Student: A phenylalanine on a target loop meets both helices of this 73-residue minibinder. The target is a DUF4352 domain-containing protein from Mammaliicoccus sciuri.

Target: MHIARKEISNKIYELVDTVKNDGVEITLVKAEFVKPTDDLNFPPNNGKALKVYFKFKNNNDAQVLIQNDGFSMKVNGENYQEWFGNSDRAVGFSHQLNKDNTGSGYIVYDVPDNDKYTLEMNFMPNIEPTQAKWEINSSSISTVNNTSNKYTVESSDIEQ

Starting binder: NLSPSERYRLKKRVGRAFFRRGIAEFKEELAEVQQELAEAGEGDANQRRLARMQIEELKRRIALFQQKLAALQ

This is the structural model for those sequences.
């Protein structure tokens, strides 16, 4: 099924939804709140550090590039910047993907506490702009990350 | 051993060092990509496009880190 560009830009996606446009697939895999891992790190200024995980795939013959500047975080219509408090030197990603290659990455945002977060995407991976929005409900984050499992002890330290 | 004010000053010093190092590394990479773009042949249209995208991201990163560094002064 071919989805018109206007329909893609108007649709609101959810966690684990994949946006497919211009031969590129972009999935918002999960989101989690993280804490400073070193007591010499500043906590997020707005109260929460929201880590958003991406997966990418290139179906084009030509190489494409996917980078942080295609994404922005909004809460109640206001933009929030990235958080670097864990001294994460791999701040952001820059993926040159050949045909059929996949990539993954994450961005951490400094956000206030809220029940809903909007990740906006607007970039041109090949020859057409790709515009999309994902709404991330905090309840959806908890549900995905807190399915009780013996193997999630380390995960629960991060999510609890 | 450290007082609250001493710890706060240390946090600022650590943060400034992190952002300064990041800026230096991004500027080095920016110069490399700019050189690659300048040397690219006319038959490398896609590679030139990707290089321009990389340059814009690196410039964005430098500006962001400079803003963060200024906030720690």
């Amino acid at each position: 099924m071919h989805i018109a560009r206007k329909e893609i830009s108007n649709k609101i996606y959810e966690l684990v939804d994949t946006v497919k446009n211009d031969g590129v697939e972009i999935t918002l895999v999960k989101a989690e709140f993280v804490k400073p891992t070193d007591d010499l790190n500043f906590p997020p200024n707005n109260g929460k550090a929201l880590k958003v995980y991406f997966k990418f795939k290139n179906n084009n013959d030509a190489q494409v590039l996917i980078q942080n500047d295609g994404f922005s975080m909004k809460v109640n219509g206001e933009n929030y910047q990235e958080w670097f408090g864990n001294s994460d030197r791999a701040v952001g990603f820059s993926h040159q993907l050949n045909k059929d290659n996949t990539g993954s990455g994450y961005i951490v945002y400094d956000v206030p506490d809220n029940d809903k977060y909007t990740l906006e995407m607007n970039f041109m991976p090949n020859i057409e702009p790709t515009q999309a929005k994902w709404e991330i409900n905090s309840s959806s984050i908890s549900t995905v990350n807190n399915t009780s499992n013996k193997y999630t002890v380390e995960s629960s330290d991060i999510e609890q | 051993n450290l007082s609250p004010s001493e710890r706060y000053r240390l946090k600022k010093r650590v943060g400034r060092a992190f952002f300064r190092r990041g800026i230096a590394e991004f500027k080095e990479e920016l110069a490399e990509v700019q050189q690659e773009l300048a040397e690219a042949g006319e038959g490398d249209a896609n590679q030139r496009r990707l290089a321009r995208m990389q340059i814009e991201e690196l410039k964005r990163r430098i500006a962001l880190f400079q803003q963060k560094l200024a906030a720690l002064q």

Tutor: That is the target's Phe84. Every structure and binding verdict here is computed, not measured. Mutated residues are always the binder's, and the partners they touch are the target's.

Student: The first step changes phenylalanine 19 to isoleucine and arginine 21 to phenylalanine. The originals rest on Phe84 and Arg89, respectively. What happens to complex formation?

Tutor: It is predicted to be strongly disfavoured, with no reliable placement. Losing ring contact with Phe84 may contribute.

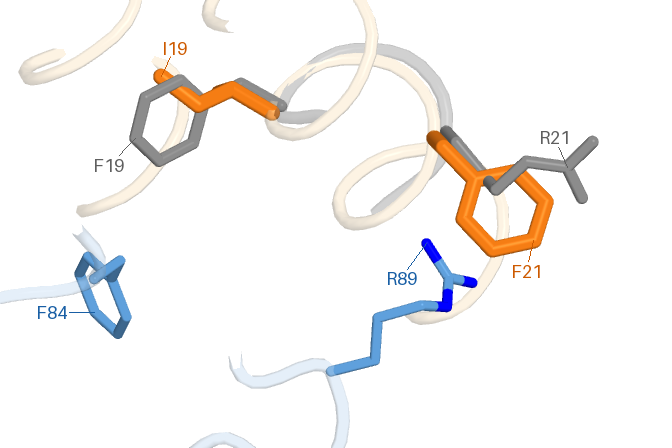
Phenylalanine 19 to isoleucine and arginine 21 to phenylalanine, old side chains gray and new orange, with target Phe84 and Arg89 in blue. These views use one predicted model apiece and draw its polar contacts as dashes; the text goes by what most predictions agree on, which may be fewer bonds.

Student: Gly22 has no steady partner, and Gln54 touches Leu65. If I change glycine 22 to valine and glutamine 54 to lysine, does binding go down?

Tutor: No, predicted binding goes up, and both carry forward. Val22 meets Val91, while Lys54 keeps Leu65 and hydrogen-bonds to Gln96. Either gain could be responsible.

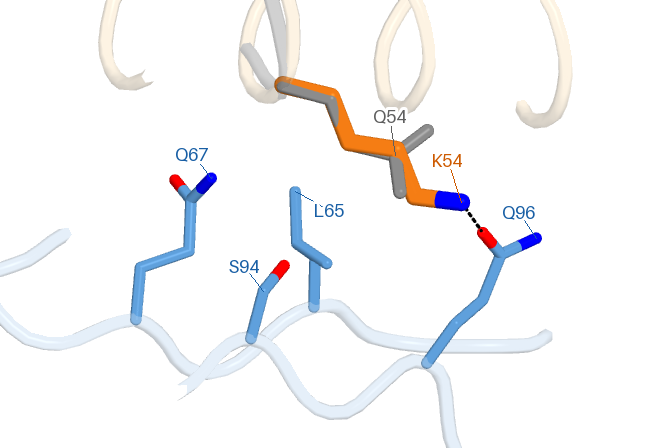
Glutamine 54 to lysine, near target Leu65 and Gln96.

Student: Ala17 touches Asp157, and Arg49 grazes Met124, Pro125 and Asn126. Do alanine 17 to proline and arginine 49 to tyrosine tighten or loosen the complex?

Tutor: They greatly loosen the modelled complex, leaving its arrangement uncertain. Proline may disrupt the first helix.

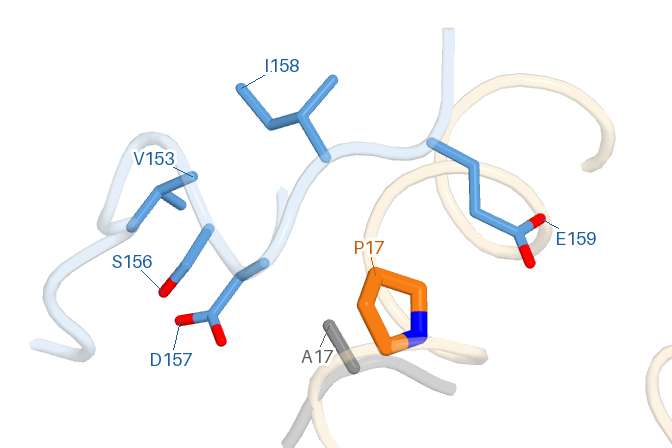
Alanine 17 to proline, near target Asp157.

Student: Arg16 brushes Glu159, Glu25 brushes Arg89, and Phe65 lies against Phe84 and Val91. Do arginine 16 to phenylalanine, glutamate 25 to alanine and phenylalanine 65 to tyrosine improve complementarity?

Tutor: No, predicted binding worsens sharply, without a dependable pose. Perhaps tyrosine's hydroxyl suits that nonpolar patch poorly.

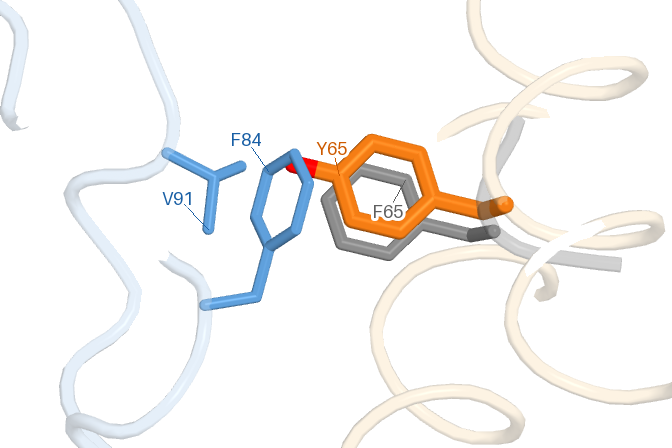
Phenylalanine 65 to tyrosine, near target Phe84 and Val91.

Student: Take arginine 16 to glutamate, lysine 54 to glutamate and phenylalanine 65 to isoleucine, where the partners include Glu159, Gln96 and Phe84, respectively. Better or worse?

Tutor: Far worse than the best design so far, with no trustworthy predicted placement. Added negative charge near an acidic site, or the lost ring, could explain it.

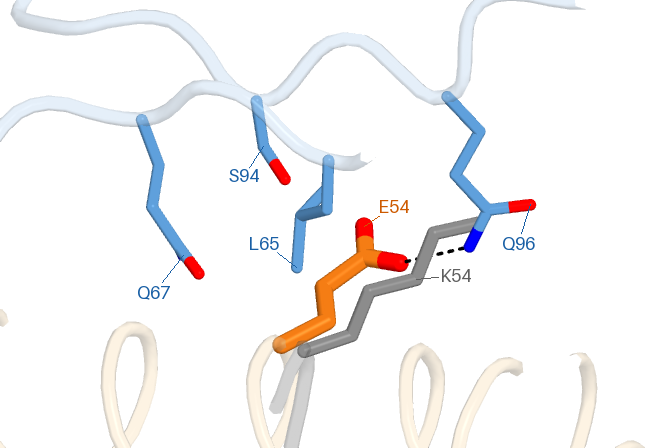
Lysine 54 to glutamate, near target Leu65 and Gln96.

Student: Lys11 lies along Leu40 and Phe42. Does binding rise after lysine 11 to glutamine?

Tutor: No, it is predicted to fall steeply, and no convincing complex forms. This loop, which includes the target's Asp39, probably favours a long, positive side chain.

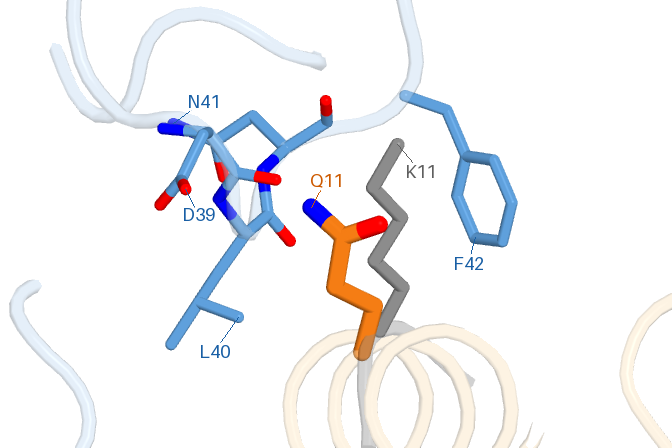
Lysine 11 to glutamine, near target Asp39, Leu40 and Phe42.

Student: Leu10 touches Leu40, Lys54 bonds to Gln96, and Glu57 contacts Gln67, Asp69 and Asn68's backbone. How do leucine 10 to isoleucine, lysine 54 to leucine and glutamate 57 to valine affect complex formation?

Tutor: It is predicted to be disfavoured. The binder shifts, with Ile10 on Leu40, Leu54 on Leu65 and Val57 on Gln67. Lost hydrogen bonds may matter, as may binder Arg61's broken salt bridge with Glu82.

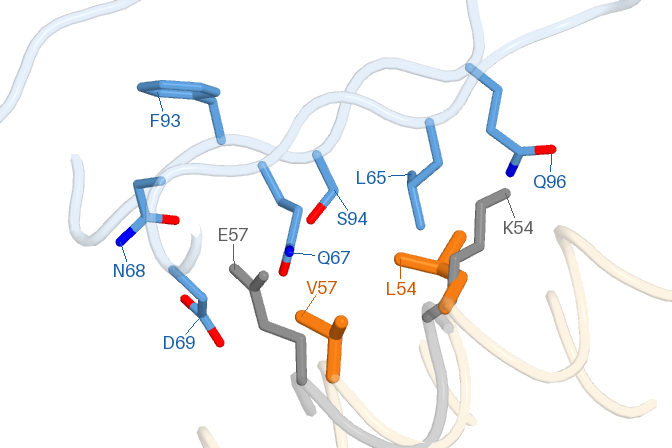
Glutamate 57 to valine and lysine 54 to leucine, near target Leu65, Gln67 and Gln96.

Student: Arg49 only skims Met124 through Asn126. If I change arginine 49 to methionine, does binding go down?

Tutor: Yes, predicted binding drops a long way. Met49 finds no lasting partner, and the binder's Lys12 and Leu50 lose Phe42 and Val64, respectively. Arginine's faint contacts don't explain so large a loss.

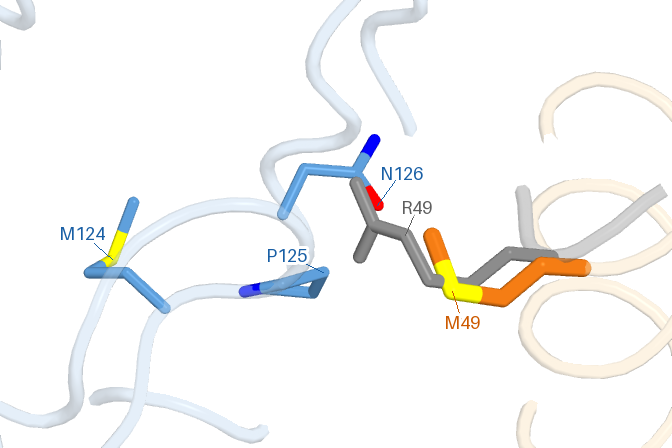
Arginine 49 to methionine, near target Met124, Pro125 and Asn126.

Student: Arg7 pairs with Asp39, Arg21 with Asp157, and Phe65 touches Phe84 and Val91. Do arginine 7 to histidine, arginine 21 to phenylalanine and phenylalanine 65 to tyrosine tighten or loosen things?

Tutor: The modelled complex loosens severely and has no clear geometry. Removing salt bridges is one plausible cause.

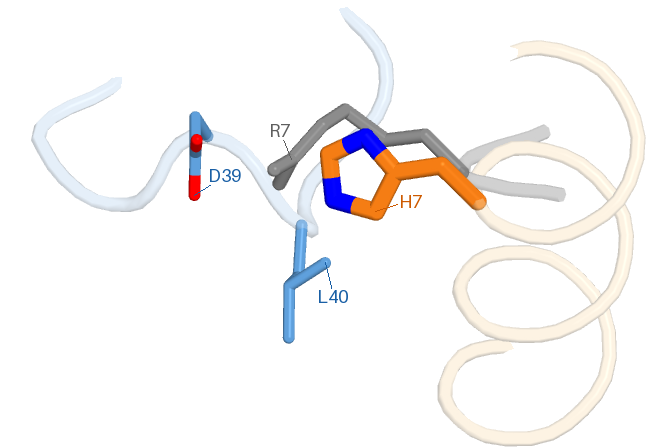
Arginine 7 to histidine, near target Asp39 and Leu40.

Student: Does lysine 11 to arginine improve the fit where lysine meets Leu40 and Phe42?

Tutor: Yes, predicted binding improves, and the mutation is kept. Arg11 retains both contacts, forms a salt bridge with Asp39 and hydrogen-bonds to the backbones of Asp39 and Asn41. Its broad charged tip likely reaches more acceptors than lysine's.

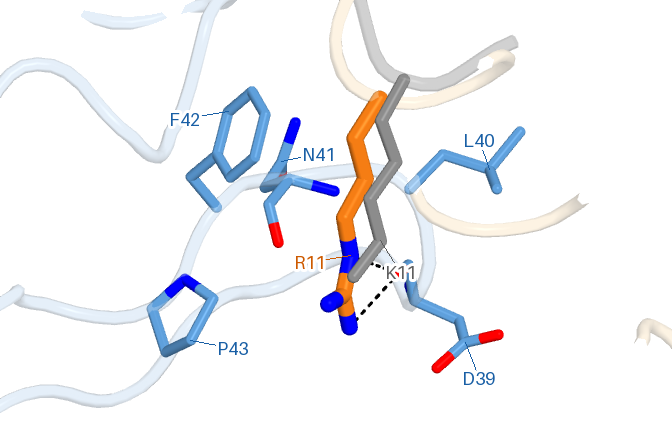
Lysine 11 to arginine, near target Asp39, Asn41 and Phe42.

Student: Phe18 touches Ser87 and Val91, Arg21 grazes Ser87, and Leu50 meets Gln63, Val64 and Gln96. Would phenylalanine 18 to glutamine, arginine 21 to lysine and leucine 50 to valine bind better or worse?

Tutor: Far worse, by prediction. Val50 stays engaged, but Gln18 hardly reaches the target and Lys21 has no stable partner. Reduced nonpolar packing may be the cost.

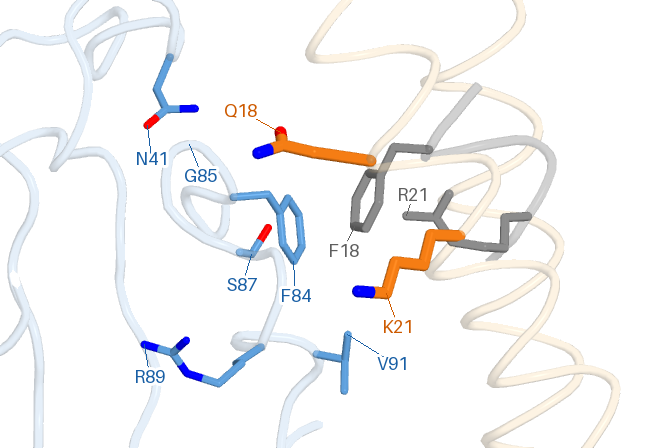
Phenylalanine 18 to glutamine and arginine 21 to lysine, near target Ser87, Arg89 and Val91.

Student: With Arg7 pairing with Asp39 and Arg21 brushing Ser87, does binding rise after arginine 7 to tyrosine and arginine 21 to serine?

Tutor: No, computed binding falls heavily, and the placement is unresolved. The missing Asp39 bridge is again a suspect.

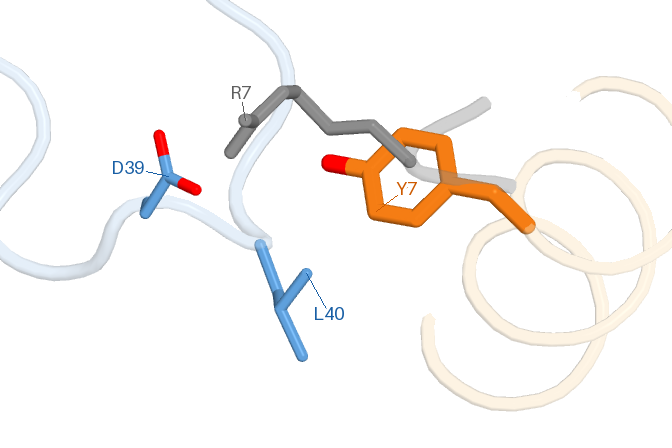
Arginine 7 to tyrosine, near target Asp39 and Leu40.

Student: Lys54 bonds to Gln96, and Glu57 to the backbones of Asn68 and Asp69. What about lysine 54 to tyrosine with glutamate 57 to glutamine?

Tutor: Complex formation is predicted to be about unaffected, so neither is kept. Tyr54 touches Ser94, and Gln57 hydrogen-bonds widely, including to Gln67 and Ser94. Losing the Gln96 bond and binder Arg61's bridge to Asp69 may offset that.

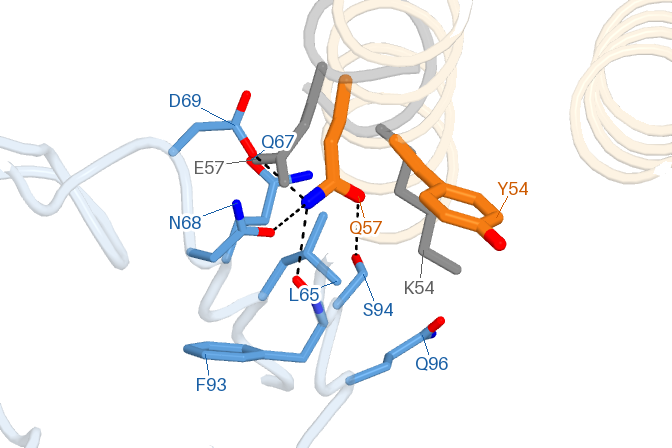
Glutamate 57 to glutamine and lysine 54 to tyrosine, near target Gln67, Asp69 and Ser94.

Student: Tyr8 touches Phe42, Leu10 touches Leu40, and Arg61 bridges Asp69 and Glu82. With tyrosine 8 to histidine, leucine 10 to proline and arginine 61 to glutamine, does binding go down?

Tutor: Yes, predicted binding plunges, with no credible pose. A distorted helix or lost charge pairing could each contribute.

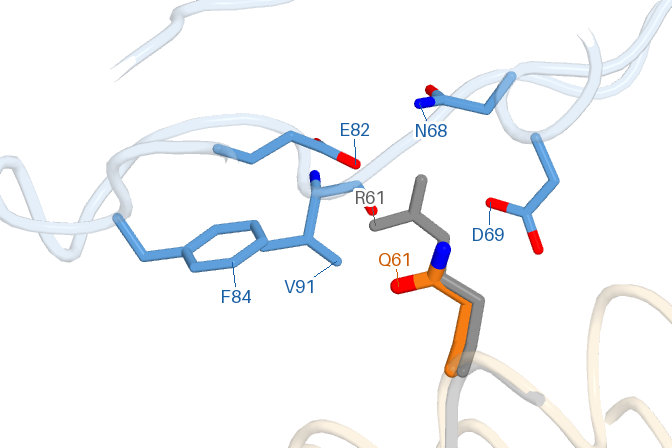
Arginine 61 to glutamine, near target Asp69 and Glu82.

Student: Consider arginine 7 to phenylalanine, lysine 54 to arginine and arginine 61 to phenylalanine, where current partners include Asp39, Gln96 and Glu82, respectively. Tighter or looser?

Tutor: Much looser in the model, which cannot place the binder reliably. The rings presumably cannot replace the arginines' salt bridges.

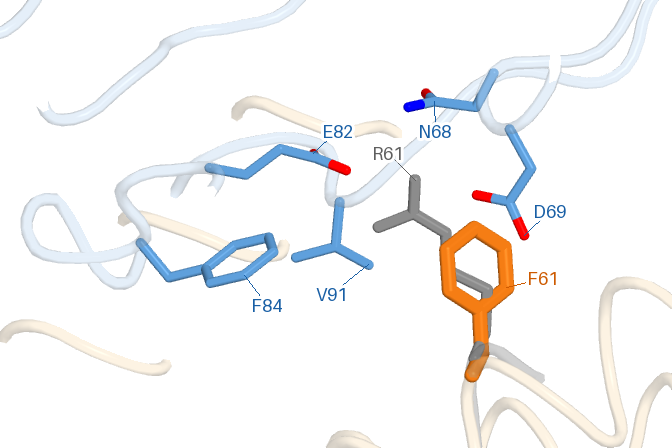
Arginine 61 to phenylalanine, near target Asp69 and Glu82.

Student: Val22 sits against Val91. Does valine 22 to methionine improve complementarity?

Tutor: No, predicted binding is essentially unchanged, so valine stays. Met22 reaches Arg89 while the binder's Phe18 and Phe26 lose Val91, apparently an even trade.

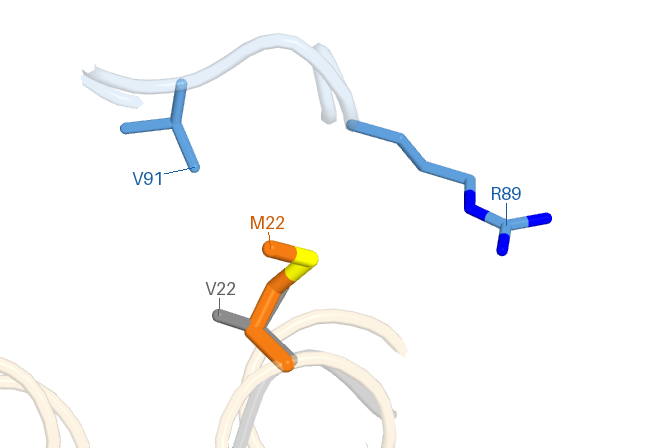
Valine 22 to methionine, near target Arg89 and Val91.

Student: Arg21 grazes Ser87, Glu32 has no regular partner, and Glu57 lies near the like-charged Asp69. Are arginine 21 to glutamate, glutamate 32 to arginine and glutamate 57 to tyrosine better or worse?

Tutor: Predicted to be better, and all carry forward. The binder's Glu21 and Glu25 pair with Arg89, while Arg32 stays unengaged. Tyr57 lies across Gln67, Asn68, Asp69, Phe93 and Ser94. Charge matching and broader packing may both help.

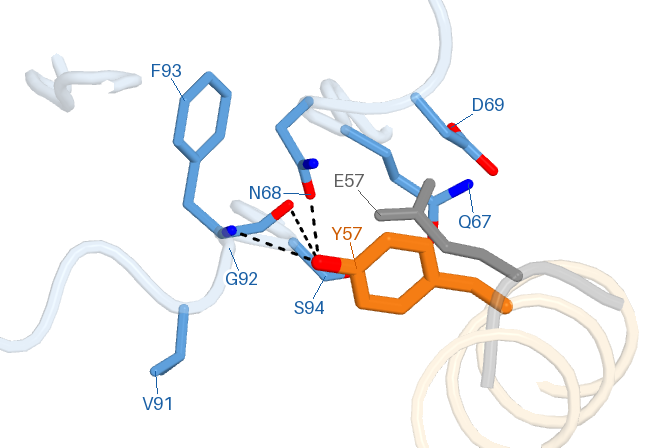
Glutamate 57 to tyrosine, near target Asn68, Asp69 and Phe93.

Student: Arg61 holds Glu82 and Val91's backbone. Does binding rise after arginine 61 to proline?

Tutor: No, it is predicted to fall sharply. Pro61 keeps neither contact and probably distorts the second helix.

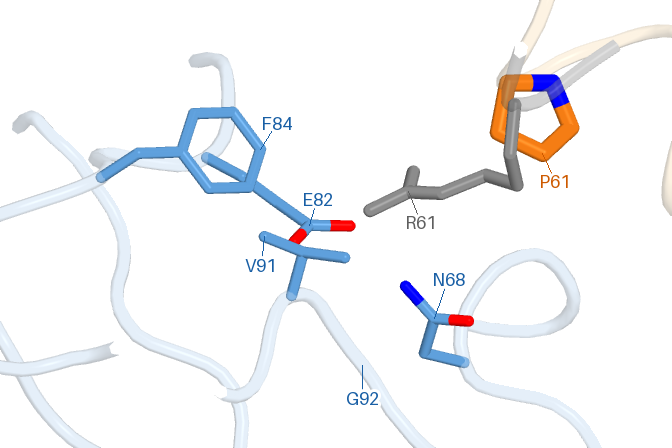
Arginine 61 to proline, near target Glu82 and Val91.

Student: Leu50 touches Gln63, Val64 and Gln96, and Phe65 spans Phe84 and Val91. What follows from leucine 50 to tyrosine and phenylalanine 65 to histidine?

Tutor: Complex formation is predicted to be disfavoured. Tyr50 bonds to Gln63's backbone, but binder Asn46 stops doing so. His65 keeps only Phe84, and binder Phe18 also loses Val91, suggesting a weakened nonpolar cluster.

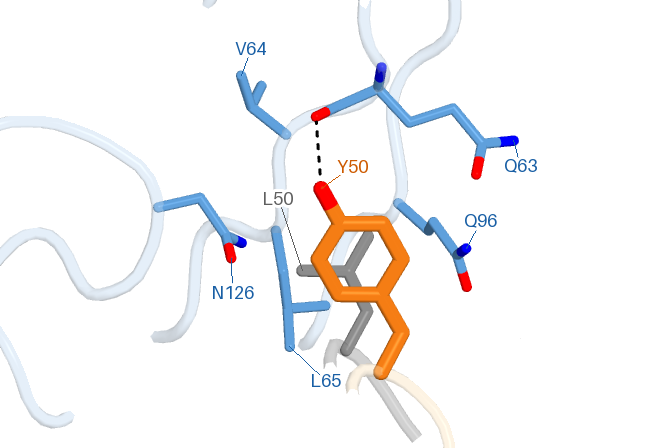
Leucine 50 to tyrosine, near target Gln63, Leu65 and Gln96.

Student: Which design is best overall?

Tutor: The one that gains Arg11, Glu21, Val22, Arg32, Lys54 and Tyr57. It is predicted to bind far better than the start, with a confidently modelled interface.

Final binder: NLSPSERYRLRKRVGRAFFREVIAEFKEELARVQQELAEAGEGDANQRRLARMKIEYLKRRIALFQQKLAALQ

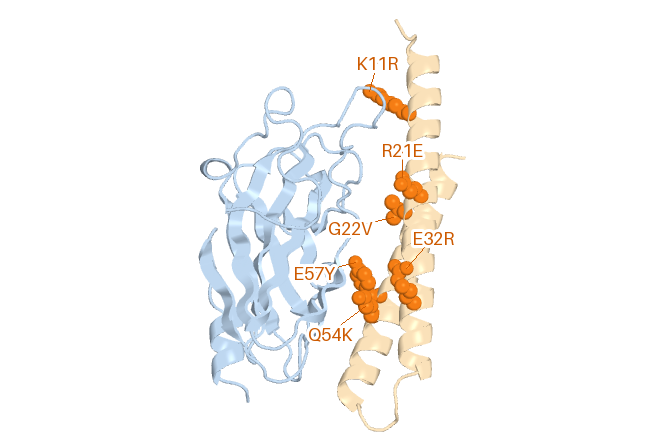
The final complex, target pale blue and binder pale orange, with side chains that differ from the start as orange spheres.

Student: What does this target want from a binder?

Tutor: The predictions favour matched charges: binder arginines 7 and 11 by Asp39, 60 by Asp69 and 61 by Glu82, with glutamates 21 and 25 facing Arg89. They also favour nonpolar cover, with binder Tyr8 on Phe42, Leu10 on Leu40, and Phe18, Phe19, Val22 and Phe65 around Phe84 and Val91. At binder position 57, tyrosine offers both packing and hydrogen bonds, though only Arg11's benefit is shown in isolation.

They disfavour proline within the helices, glutamine at 11 and, for unclear reasons, methionine at 49. Every variant replacing the binder's Arg7 or Phe65 also fares worse, although always alongside other mutations.